# Editing a nanobody against ribosomal protein uL11

The surface this nanobody covers has two parts: a helical face rich in charged side chains, and a neighbouring patch of strand and loop with several hydrophobic ones. It belongs to the target, bacterial large ribosomal subunit protein uL11. All structures and binding effects described here come from computation, and none is an experimental measurement.

Target sequence: MAKHIIAVRRLILNAGKATPAYPVGPILGTYGINLGIFVKDYNAQTAALAGYEVPVEVTIYTDRSFTMRVLQPTVASLLRHAAGIKKGASEPGRQKAGRITREQLRHIAERKMAEFSVIDLAGAEKVVAGTASSMGIEITN

Starting nanobody: QVQLQESGGGLVQAGGSLRLSCAVSGIPVDSLDFYWYRQAPGKQRELVAIINKDGKAVYADSAKGRFTISRDNTKNTVYLQMDNLKPEDTAVYYCNAELYVLEYWGQGTQVTVSS

A model of the two together, with the target as the first chain:
């Protein structure tokens, strides 16, 4: 019997630090997949990405098996890293002192184009710039 | 120890074709996102084409309809087929690969299109 997809779910987790607790348990637990295997696999695949928020797309099948696709870190995580801002740390100049260059902005936009196969670099740049602005990150040249 | 080596550049007449190669060592090519960039003298480096690890291709406007990016997993190589070349395509072409946030660059190959 061929298996069929019953769900596709997307989660954003801290790289290397997934647990069966929230949000994994509530979102994926209803499908009866092995959460221990999922967490172990996610943490193994994202081990080198510590400090980033890394989305994963989970495809769940009728036999309760699953596949996963680890995506690029979130735009916010990429921007935070590029600007030198650490999440949760006490930062001198926490009041919007972070800066990135236009070139760094374009670079991040180009990497997100690869992930989603979008063809509009200008649009991708606008989205990334909007996220930088909402985080208080200054764009310089 | 991931290394990228470009080849296939050279001199070609306008309207001609070239196929650039980016040979990958140290990692399977289908685990990486690949980018072709180019830089003409005095100009900013620009994106030409992308092939992601799923095999999906994206093209800059300047490349659409003329260039094709592809990948051969058995030869561990990424290609850029460039057709109907124009003098404005003259540049150094670079392959670039990304494993999540780790980036690898080739040394570049010169493409010169004469009119």
């Amino acid at each position: 019997m061929a298996k069929h997809i019953i769900a596709v779910r997307r989660l954003i987790l801290n790289a290397g630090k997934a647990t069966p607790a929230y949000p994994v348990g509530p979102i994926l637990g209803t499908y009866g997949i092995n959460l221990g295997i999922f967490v172990k696999d996610y943490n193994a695949q994202t081990a080198a990405l510590a400090g980033y928020e890394v989305p994963v797309e989970v495809t769940i099948y009728t036999d309760r098996s699953f596949t996963m696709r680890v995506l690029q870190p979130t735009v916010a995580s990429l921007l935070r890293h590029a600007a030198g801002i650490k999440k949760g740390a006490s930062e001198p100049g926490r009041q919007k002192a972070g800066r990135i260059t236009r070139e760094q902005l374009r670079h991040i936009a180009e990497r997100k184009m690869a992930e989603f196969s979008v063809i509009d670099l200008a649009g991708a740049e606008k989205v990334v710039a909007g996220t930088a602005s909402s985080m208080g990150i200054e764009i310089t040249n | 120890q991931v290394q990228l080596q470009e080849s296939g550049g050279g001199l070609v007449q306008a309207g001609g074709s070239l196929r650039l190669s980016c040979a990958v060592s140290g990692i399977p090519v289908d685990s990486l996102d690949f980018y072709w960039y180019r830089q003409a003298p005095g100009k900013q480096r620009e994106l030409v084409a992308i092939i992601n690890k799923d095999g999906k291709a994206v093209y800059a406007d300047s490349a659409k309809g003329r260039f094709t990016i592809s990948r051969d997993n058995t030869k561990n190589t990424v290609y850029l087929q460039m057709d109907n070349l124009k003098p404005e395509d003259t540049a150094v072409y670079y392959c670039n690969a990304e494993l999540y946030v780790l980036e690898y660059w080739g040394q570049g190959t010169q493409v010169t299109v004469s009119s």

Residues are numbered sequentially along each chain, without an antibody numbering scheme. At the start, the binder's CDR1, CDR2 and framework residues Tyr37 and Leu47 cover target Glu110, Arg111, Met113 and Ala114. CDR2 also reaches target Arg69, while CDR3 spans from target His107 and Arg111 to Leu49, Tyr52 and Val70. Each candidate is compared with the parent sequence, the best design up to that point. Edits always refer to the binder.

## Glu103Pro

Glu103Pro, in CDR3, underperforms in silico. The parent's glutamate lies against target His107 and hydrogen-bonds to it, whereas the proline candidate cannot be placed reliably on the target. Proline has no polar side chain and restricts the backbone, and either property could be responsible.

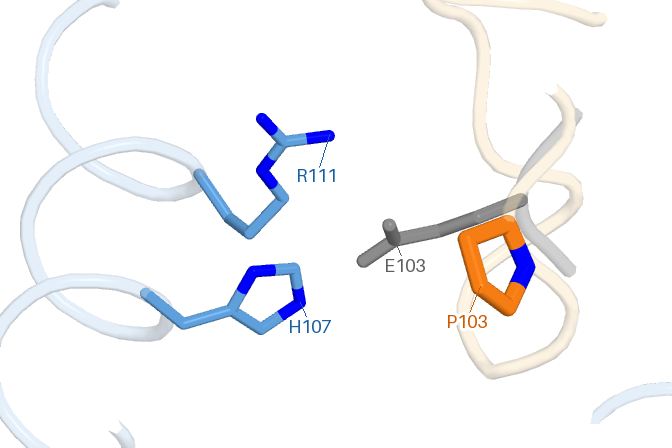
Glu103Pro beside target His107 and Arg111, with the old side chain in gray, the new one in orange and target residues in blue. Only one of the repeated predictions is pictured each time, with dashes for its possible hydrogen bonds; only those that persist from model to model count as bonds in the text.

## Tyr100Arg

With Tyr100Arg in CDR3, predicted affinity decreases sharply. The tyrosine rests on target Leu49 and Val70, and with arginine no dependable binding mode emerges. A charged group is probably a poor substitute for a ring on this hydrophobic patch.

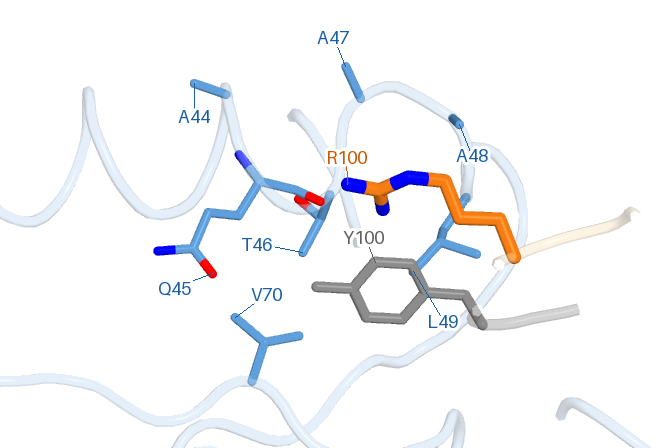
Tyr100Arg, superimposed on the parent's pose, near target Leu49 and Val70.

## Asp33Asn

Predicted binding is improved by Asp33Asn in CDR1. The aspartate sits against target Ala114, while the asparagine only grazes Ala114 and Gln72, so added contact does not explain the gain. A neutral amide may be less costly than a carboxylate to shield from water beside an alanine. Asn33 enters the parent sequence.

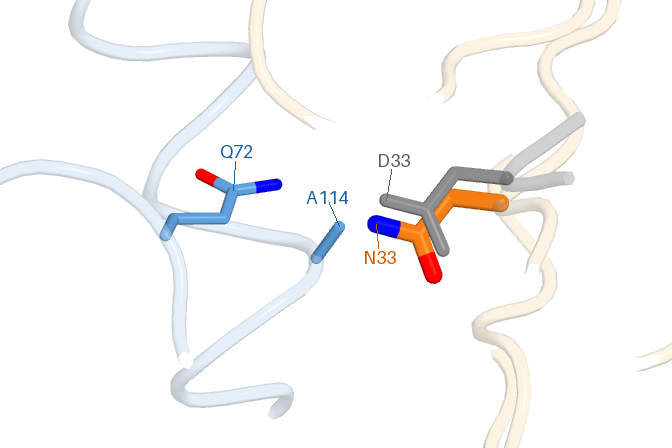
Asp33Asn with target Gln72 and Ala114.

## Asn33Ser, Glu98Asp and Glu103Thr

The predicted effect of Asn33Ser, Glu98Asp and Glu103Thr is strongly negative. Ser33 keeps the same faint contacts, and Asp98 in CDR3 trades a hydrogen bond to target Gln72 for a salt bridge with Arg111. In the current parent, Glu103 bonds to target His107 and also forms a salt bridge with Arg111; threonine holds neither. The pose shifts, and binder Tyr100 leaves target Leu49 and meets Arg111. The new salt bridge apparently cannot offset these changes.

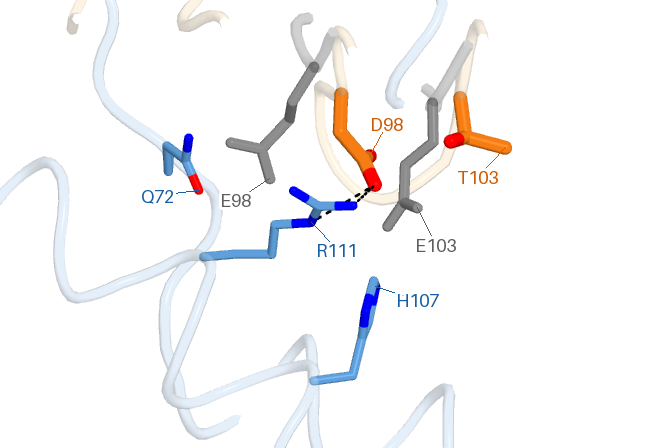
Glu98Asp and Glu103Thr with target Gln72, His107 and Arg111.

## Glu98Ser, Tyr100Trp and Glu103Tyr

Glu98Ser, Tyr100Trp and Glu103Tyr together reduce predicted binding. Ser98 gives up the hydrogen bond to target Gln72, while Trp100 keeps Leu49 and Val70 and extends to Gln72 and Pro73. Tyr103 hydrogen-bonds to target His107 and Arg111 but cannot form a salt bridge, and binder Tyr37 loses its own bond to Arg111. Broader aromatic contact may not compensate for poorer pairing with that arginine.

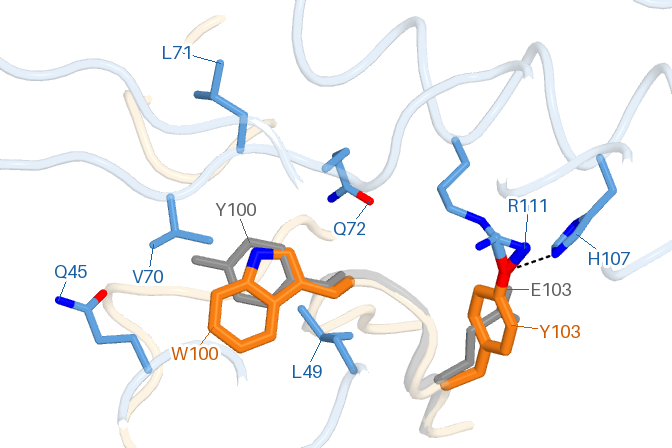
Tyr100Trp and Glu103Tyr with target Leu49, Val70, Gln72, His107 and Arg111.

## Tyr35Thr, Tyr100His and Glu103Leu

The candidate carrying Tyr35Thr, Tyr100His and Glu103Leu underperforms by a wide margin in silico. In the parent, Tyr35 of CDR1 lies against target Arg111, Tyr100 covers Leu49 and Val70, and Glu103 engages His107 and Arg111. All are altered at once and the resulting pose is too uncertain to interpret, so no single edit can be blamed.

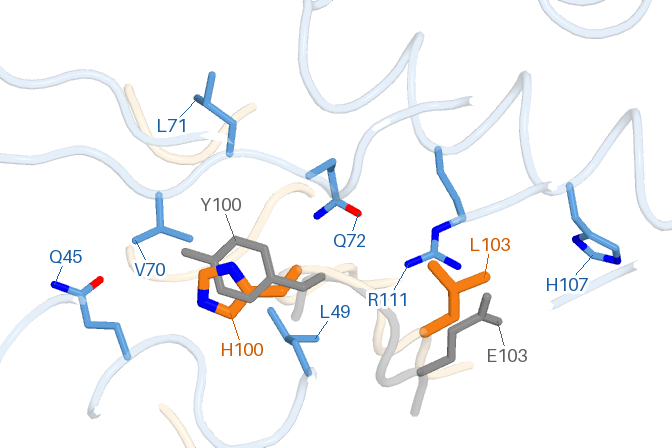
Tyr100His and Glu103Leu with target Leu49, Val70, His107 and Arg111.

## Tyr35Gly, Leu102Ile and Glu103Asp

Predicted affinity decreases steeply with Tyr35Gly, Leu102Ile and Glu103Asp. The model finds no trustworthy placement. Leu102, in CDR3, has no persistent target contact to lose, which makes the other edits likelier causes. Glycine removes the ring beside target Arg111, and aspartate keeps the charge at 103 but shortens its reach.

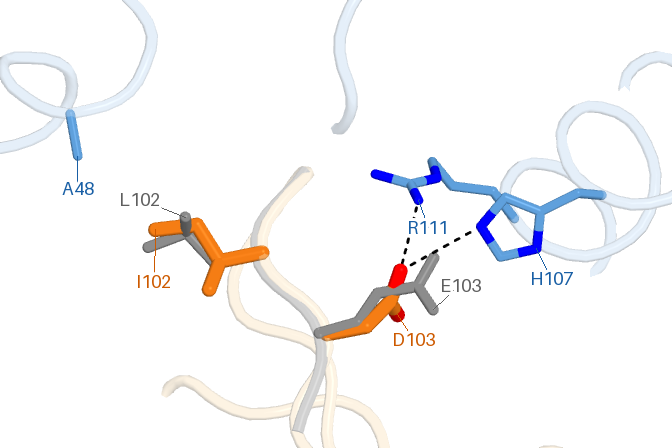
Glu103Asp and Leu102Ile with target Ala48, His107 and Arg111.

## Tyr35Leu, Ala57Pro and Glu103Asp

Tyr35Leu, Ala57Pro and Glu103Asp have a large negative predicted effect, and the complex is again poorly defined. Ala57 in CDR2 makes no lasting contact with the target, though proline could distort its loop. As in the previous candidate, Tyr35 and Glu103 change together, so their contributions around target Arg111 cannot be separated.

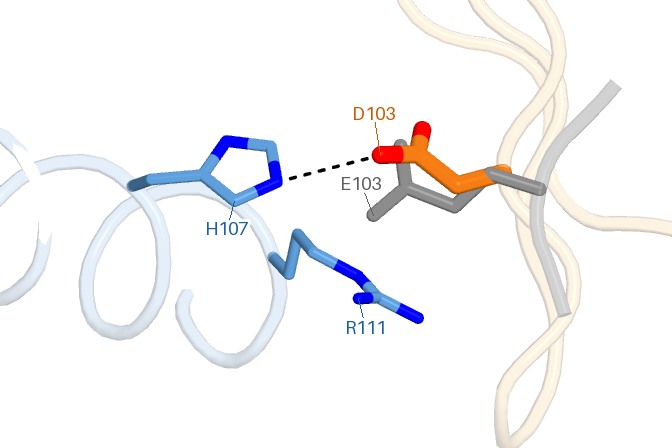
Glu103Asp with target His107 and Arg111.

## Asp54Glu, Lys56Arg and Glu98Ser

Combining Asp54Glu and Lys56Arg in CDR2 with Glu98Ser gives a candidate that outperforms the parent in silico. The salt bridge from position 54 to target Arg69 fades to a light touch, while Arg56 meets Ser117 more fully than lysine does. Ser98 loses the bond to target Gln72 and mostly withdraws from Arg111, against which binder Glu103 now lies. Removing a nearby acid may let Glu103 settle, but no edit is tested alone. All three are carried forward.

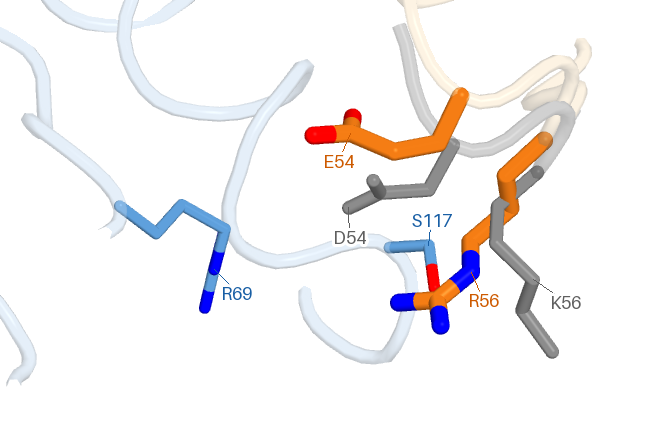
Lys56Arg and Asp54Glu with target Arg69 and Ser117.

## Lys53Arg, Val58Ile and Leu102Thr

Predicted affinity increases with Lys53Arg and Val58Ile in CDR2, plus Leu102Thr. Lys53 only brushes target Val70, whereas Arg53 hydrogen-bonds to its backbone, despite approaching the similarly positive Arg69. Position 58 moves from target Ser117 to Met113, a natural hydrophobic partner for isoleucine. Thr102 stays clear of the target, and binder Asn33 closes onto Ala114. The credit cannot be divided, and all three edits join the parent sequence.

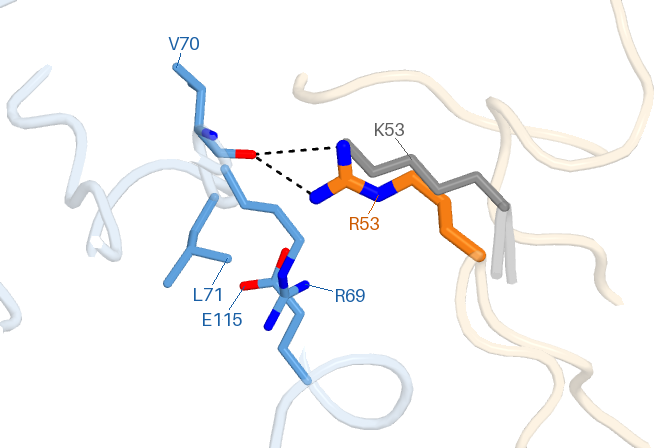
Lys53Arg with target Arg69, Val70, Leu71 and Glu115.

## Glu54His

For Glu54His, the predicted effect is negative. In the current parent, Glu54 lies along target Arg69 and forms a salt bridge with it, while histidine scarcely reaches it. Binder Arg56 gains a bond to the backbone of target Phe116, and binder Arg53 is no longer close to Arg69. The lost charge pair appears to outweigh both changes.

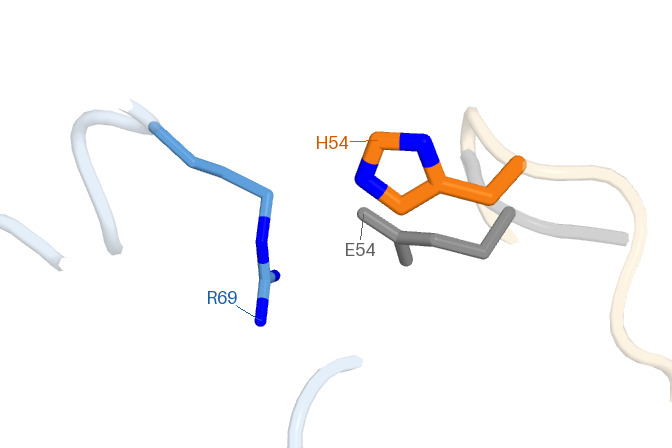
Glu54His with target Arg69.

## Asn52Arg, Ser98Gly and Tyr100Phe

Predicted binding is greatly reduced by Asn52Arg, Ser98Gly and Tyr100Phe. Arg52 in CDR2 preserves the asparagine's contact and backbone hydrogen bond with target Ala114, and position 98 remains peripheral. Phe100, however, leaves target Leu49, Val70 and Leu71 for Gln72, Pro73, Leu78, Arg111 and Lys112. Binder Asn33 loses target Ala114, and binder Tyr35 loses a hydrogen bond to the Arg111 backbone. The bulkier arginine or more flexible glycine could be driving this rearrangement.

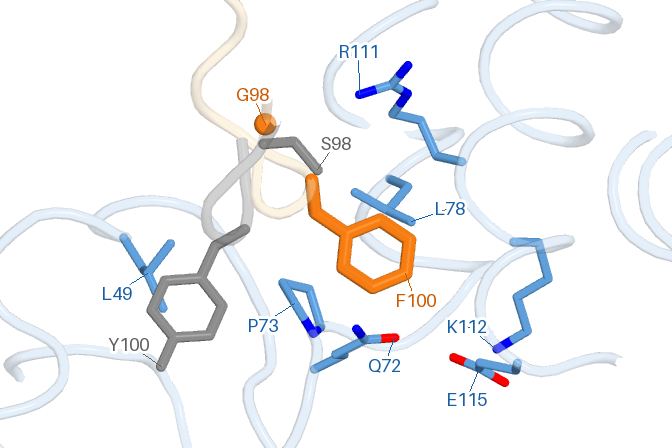
Tyr100Phe and Ser98Gly with target Leu49, Gln72, Pro73, Leu78, Arg111 and Lys112.

## Arg56Asn, Ile58Val and Tyr100Phe

Arg56Asn, Ile58Val and Tyr100Phe leave predicted binding essentially unchanged. Neither residue at 56 holds onto the target. Val58 has a looser hold on target Met113, which binder Leu47 now contacts. Here Phe100 stays on target Leu49, Val70 and Leu71, suggesting that the tyrosine hydroxyl is dispensable and that phenylalanine alone does not explain the previous loss. The parent sequence is retained.

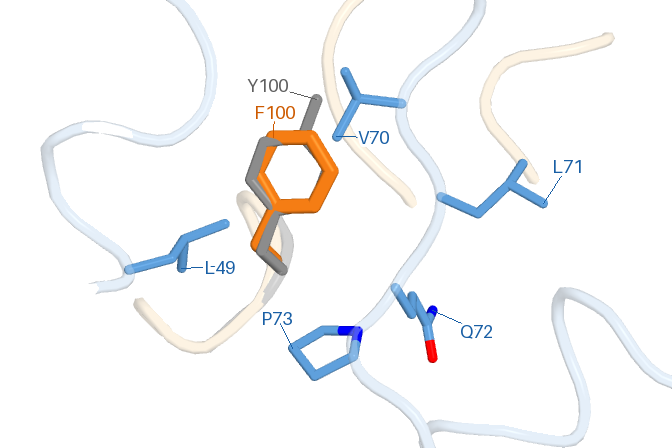
Tyr100Phe with target Leu49, Val70, Leu71, Gln72 and Pro73.

## Ile50Val, Arg53Lys and Val101Glu

With Ile50Val, Arg53Lys and Val101Glu, the candidate underperforms severely in silico. Val50 in CDR2 keeps target Ala114 but loses Met113, although binder Leu47 picks up that residue. Lys53 preserves the bond to the target Val70 backbone. In CDR3, Val101 nestles among target Leu49, Tyr52 and Pro73, while glutamate keeps only Tyr52, adding a hydrogen bond to it. Thinner hydrophobic contact at 50 and 101 is a plausible cause.

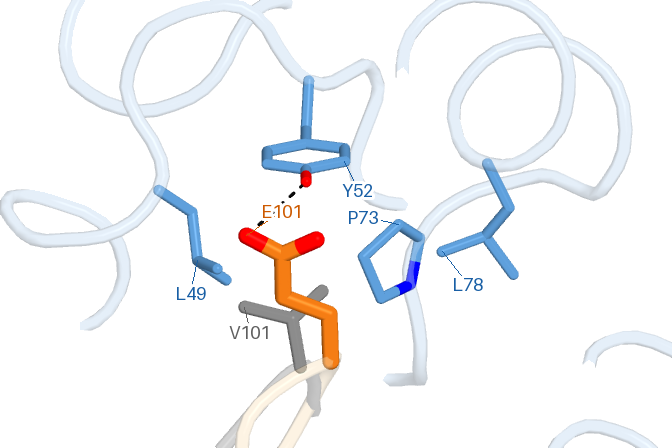
Val101Glu with target Leu49, Tyr52, Pro73 and Leu78.

## Asn33Tyr, Ile50Phe and Glu103Ile

The predicted effect of Asn33Tyr, Ile50Phe and Glu103Ile is heavily negative, and no credible docking arrangement remains. Asn33 and Ile50 both sit against target Ala114, where larger rings may not fit. Isoleucine also removes the polar group that serves target His107 and Arg111, so crowding and lost bonding are both possible explanations.

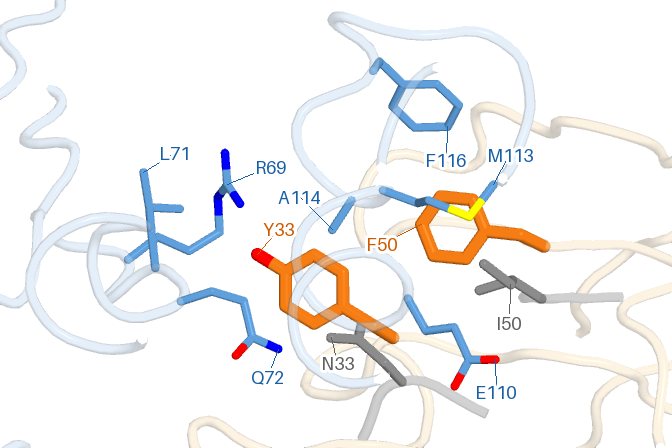
Ile50Phe and Asn33Tyr with target Gln72, Glu110, Met113 and Ala114.

## Tyr35Leu, Ile58Val and Tyr100Asn

Predicted affinity decreases markedly with Tyr35Leu, Ile58Val and Tyr100Asn. Leu35 touches target Glu110, giving up the tyrosine's contact and backbone bond with Arg111, and Val58 slips off Met113. Asn100 keeps target Leu49 and bonds to Arg111 through its own backbone, but loses Val70 and Leu71. Binder Asn52 loses its bond to target Ala114, and binder Glu103 fits less closely against Arg111. Since Val58 also occurs in a neutral candidate, the missing rings are the stronger suspects.

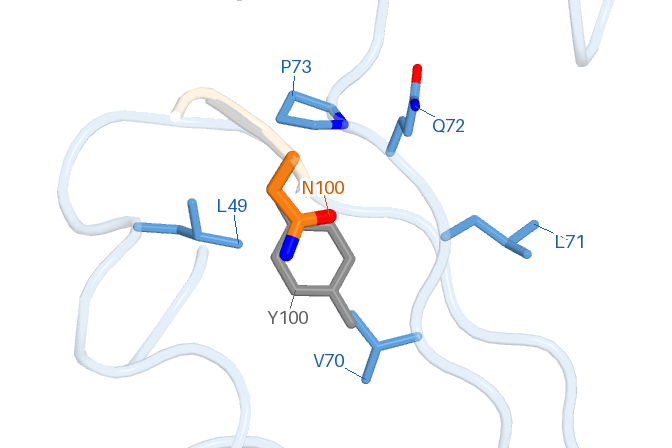
Tyr100Asn with target Leu49, Val70, Leu71, Gln72 and Pro73.

## Val101Lys

On its own, Val101Lys greatly reduces predicted binding. Lysine still contacts target Leu49 and Tyr52 and adds a hydrogen bond to the Ala48 backbone, but it loses Pro73. Binder Glu103 again loosens against target Arg111. Together with the Glu101 candidate, this suggests that the site suits a compact hydrophobic side chain better than a charge of either sign.

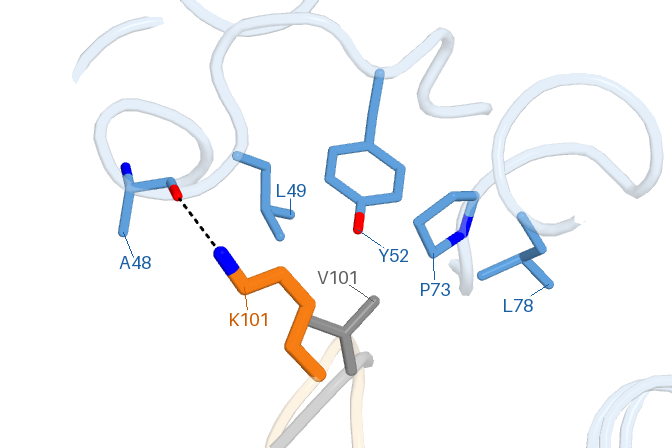
Val101Lys with target Ala48, Leu49, Tyr52, Pro73 and Leu78.

## Arg53Tyr

Arg53Tyr underperforms the parent in silico. Tyrosine removes the close approach of positive charges and rests on target Arg69 with a hydrogen bond, but it loses the bond to the Val70 backbone. That backbone bond seems to be worth more than relief from repulsion.

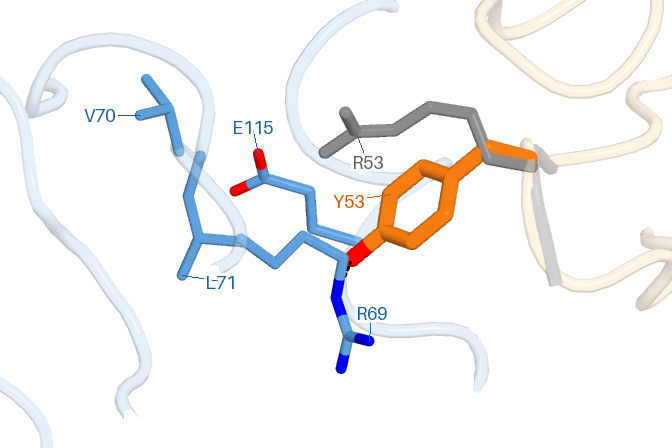
Arg53Tyr with target Arg69, Val70, Leu71 and Glu115.

## The resulting design and what uL11 favors

The best design overall carries Asp33Asn, Lys53Arg, Asp54Glu, Lys56Arg, Val58Ile, Glu98Ser and Leu102Thr. It far outperforms the starting nanobody in silico, although its modelled interface is only moderately certain.

Final sequence: QVQLQESGGGLVQAGGSLRLSCAVSGIPVDSLNFYWYRQAPGKQRELVAIINREGRAIYADSAKGRFTISRDNTKNTVYLQMDNLKPEDTAVYYCNASLYVTEYWGQGTQVTVSS

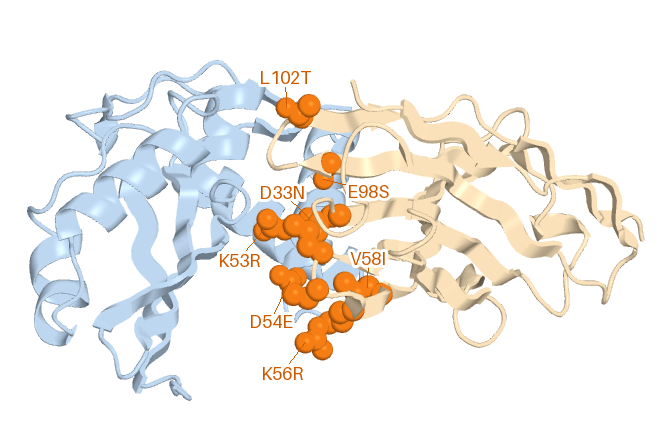
The final complex, with the target in pale blue, the binder in pale orange and side chains that differ from the start as orange spheres.

On the helical face, the predictions favor binder Glu103 pairing with target His107 and Arg111, and Tyr35 lying against Arg111. Every candidate replacing either fares worse, though only Glu103Pro is tested alone. Binder Tyr37 and Asn96, never edited, also hydrogen-bond to Arg111. Around target Met113 and Ala114, the favored designs have a neutral Asn33, Asn52 bonding to the backbone, and aliphatic side chains at 50 and 58.

On the strand and loop patch, the predictions favor tyrosine or phenylalanine at binder position 100, over target Leu49, Val70 and Leu71, and a compact valine at 101. In CDR2 they favor an acid at 54 facing target Arg69, and an arginine at 53 that reaches the Val70 backbone. Binder positions 56, 98 and 102 make little contact in the final model and appear more open to change.

The predictions argue against charged side chains at 100 or 101, against removing the acid at 54 or 103, and, less conclusively, against bulky rings beside target Ala114. An added hydrogen bond does not appear to repay the loss of hydrophobic fit.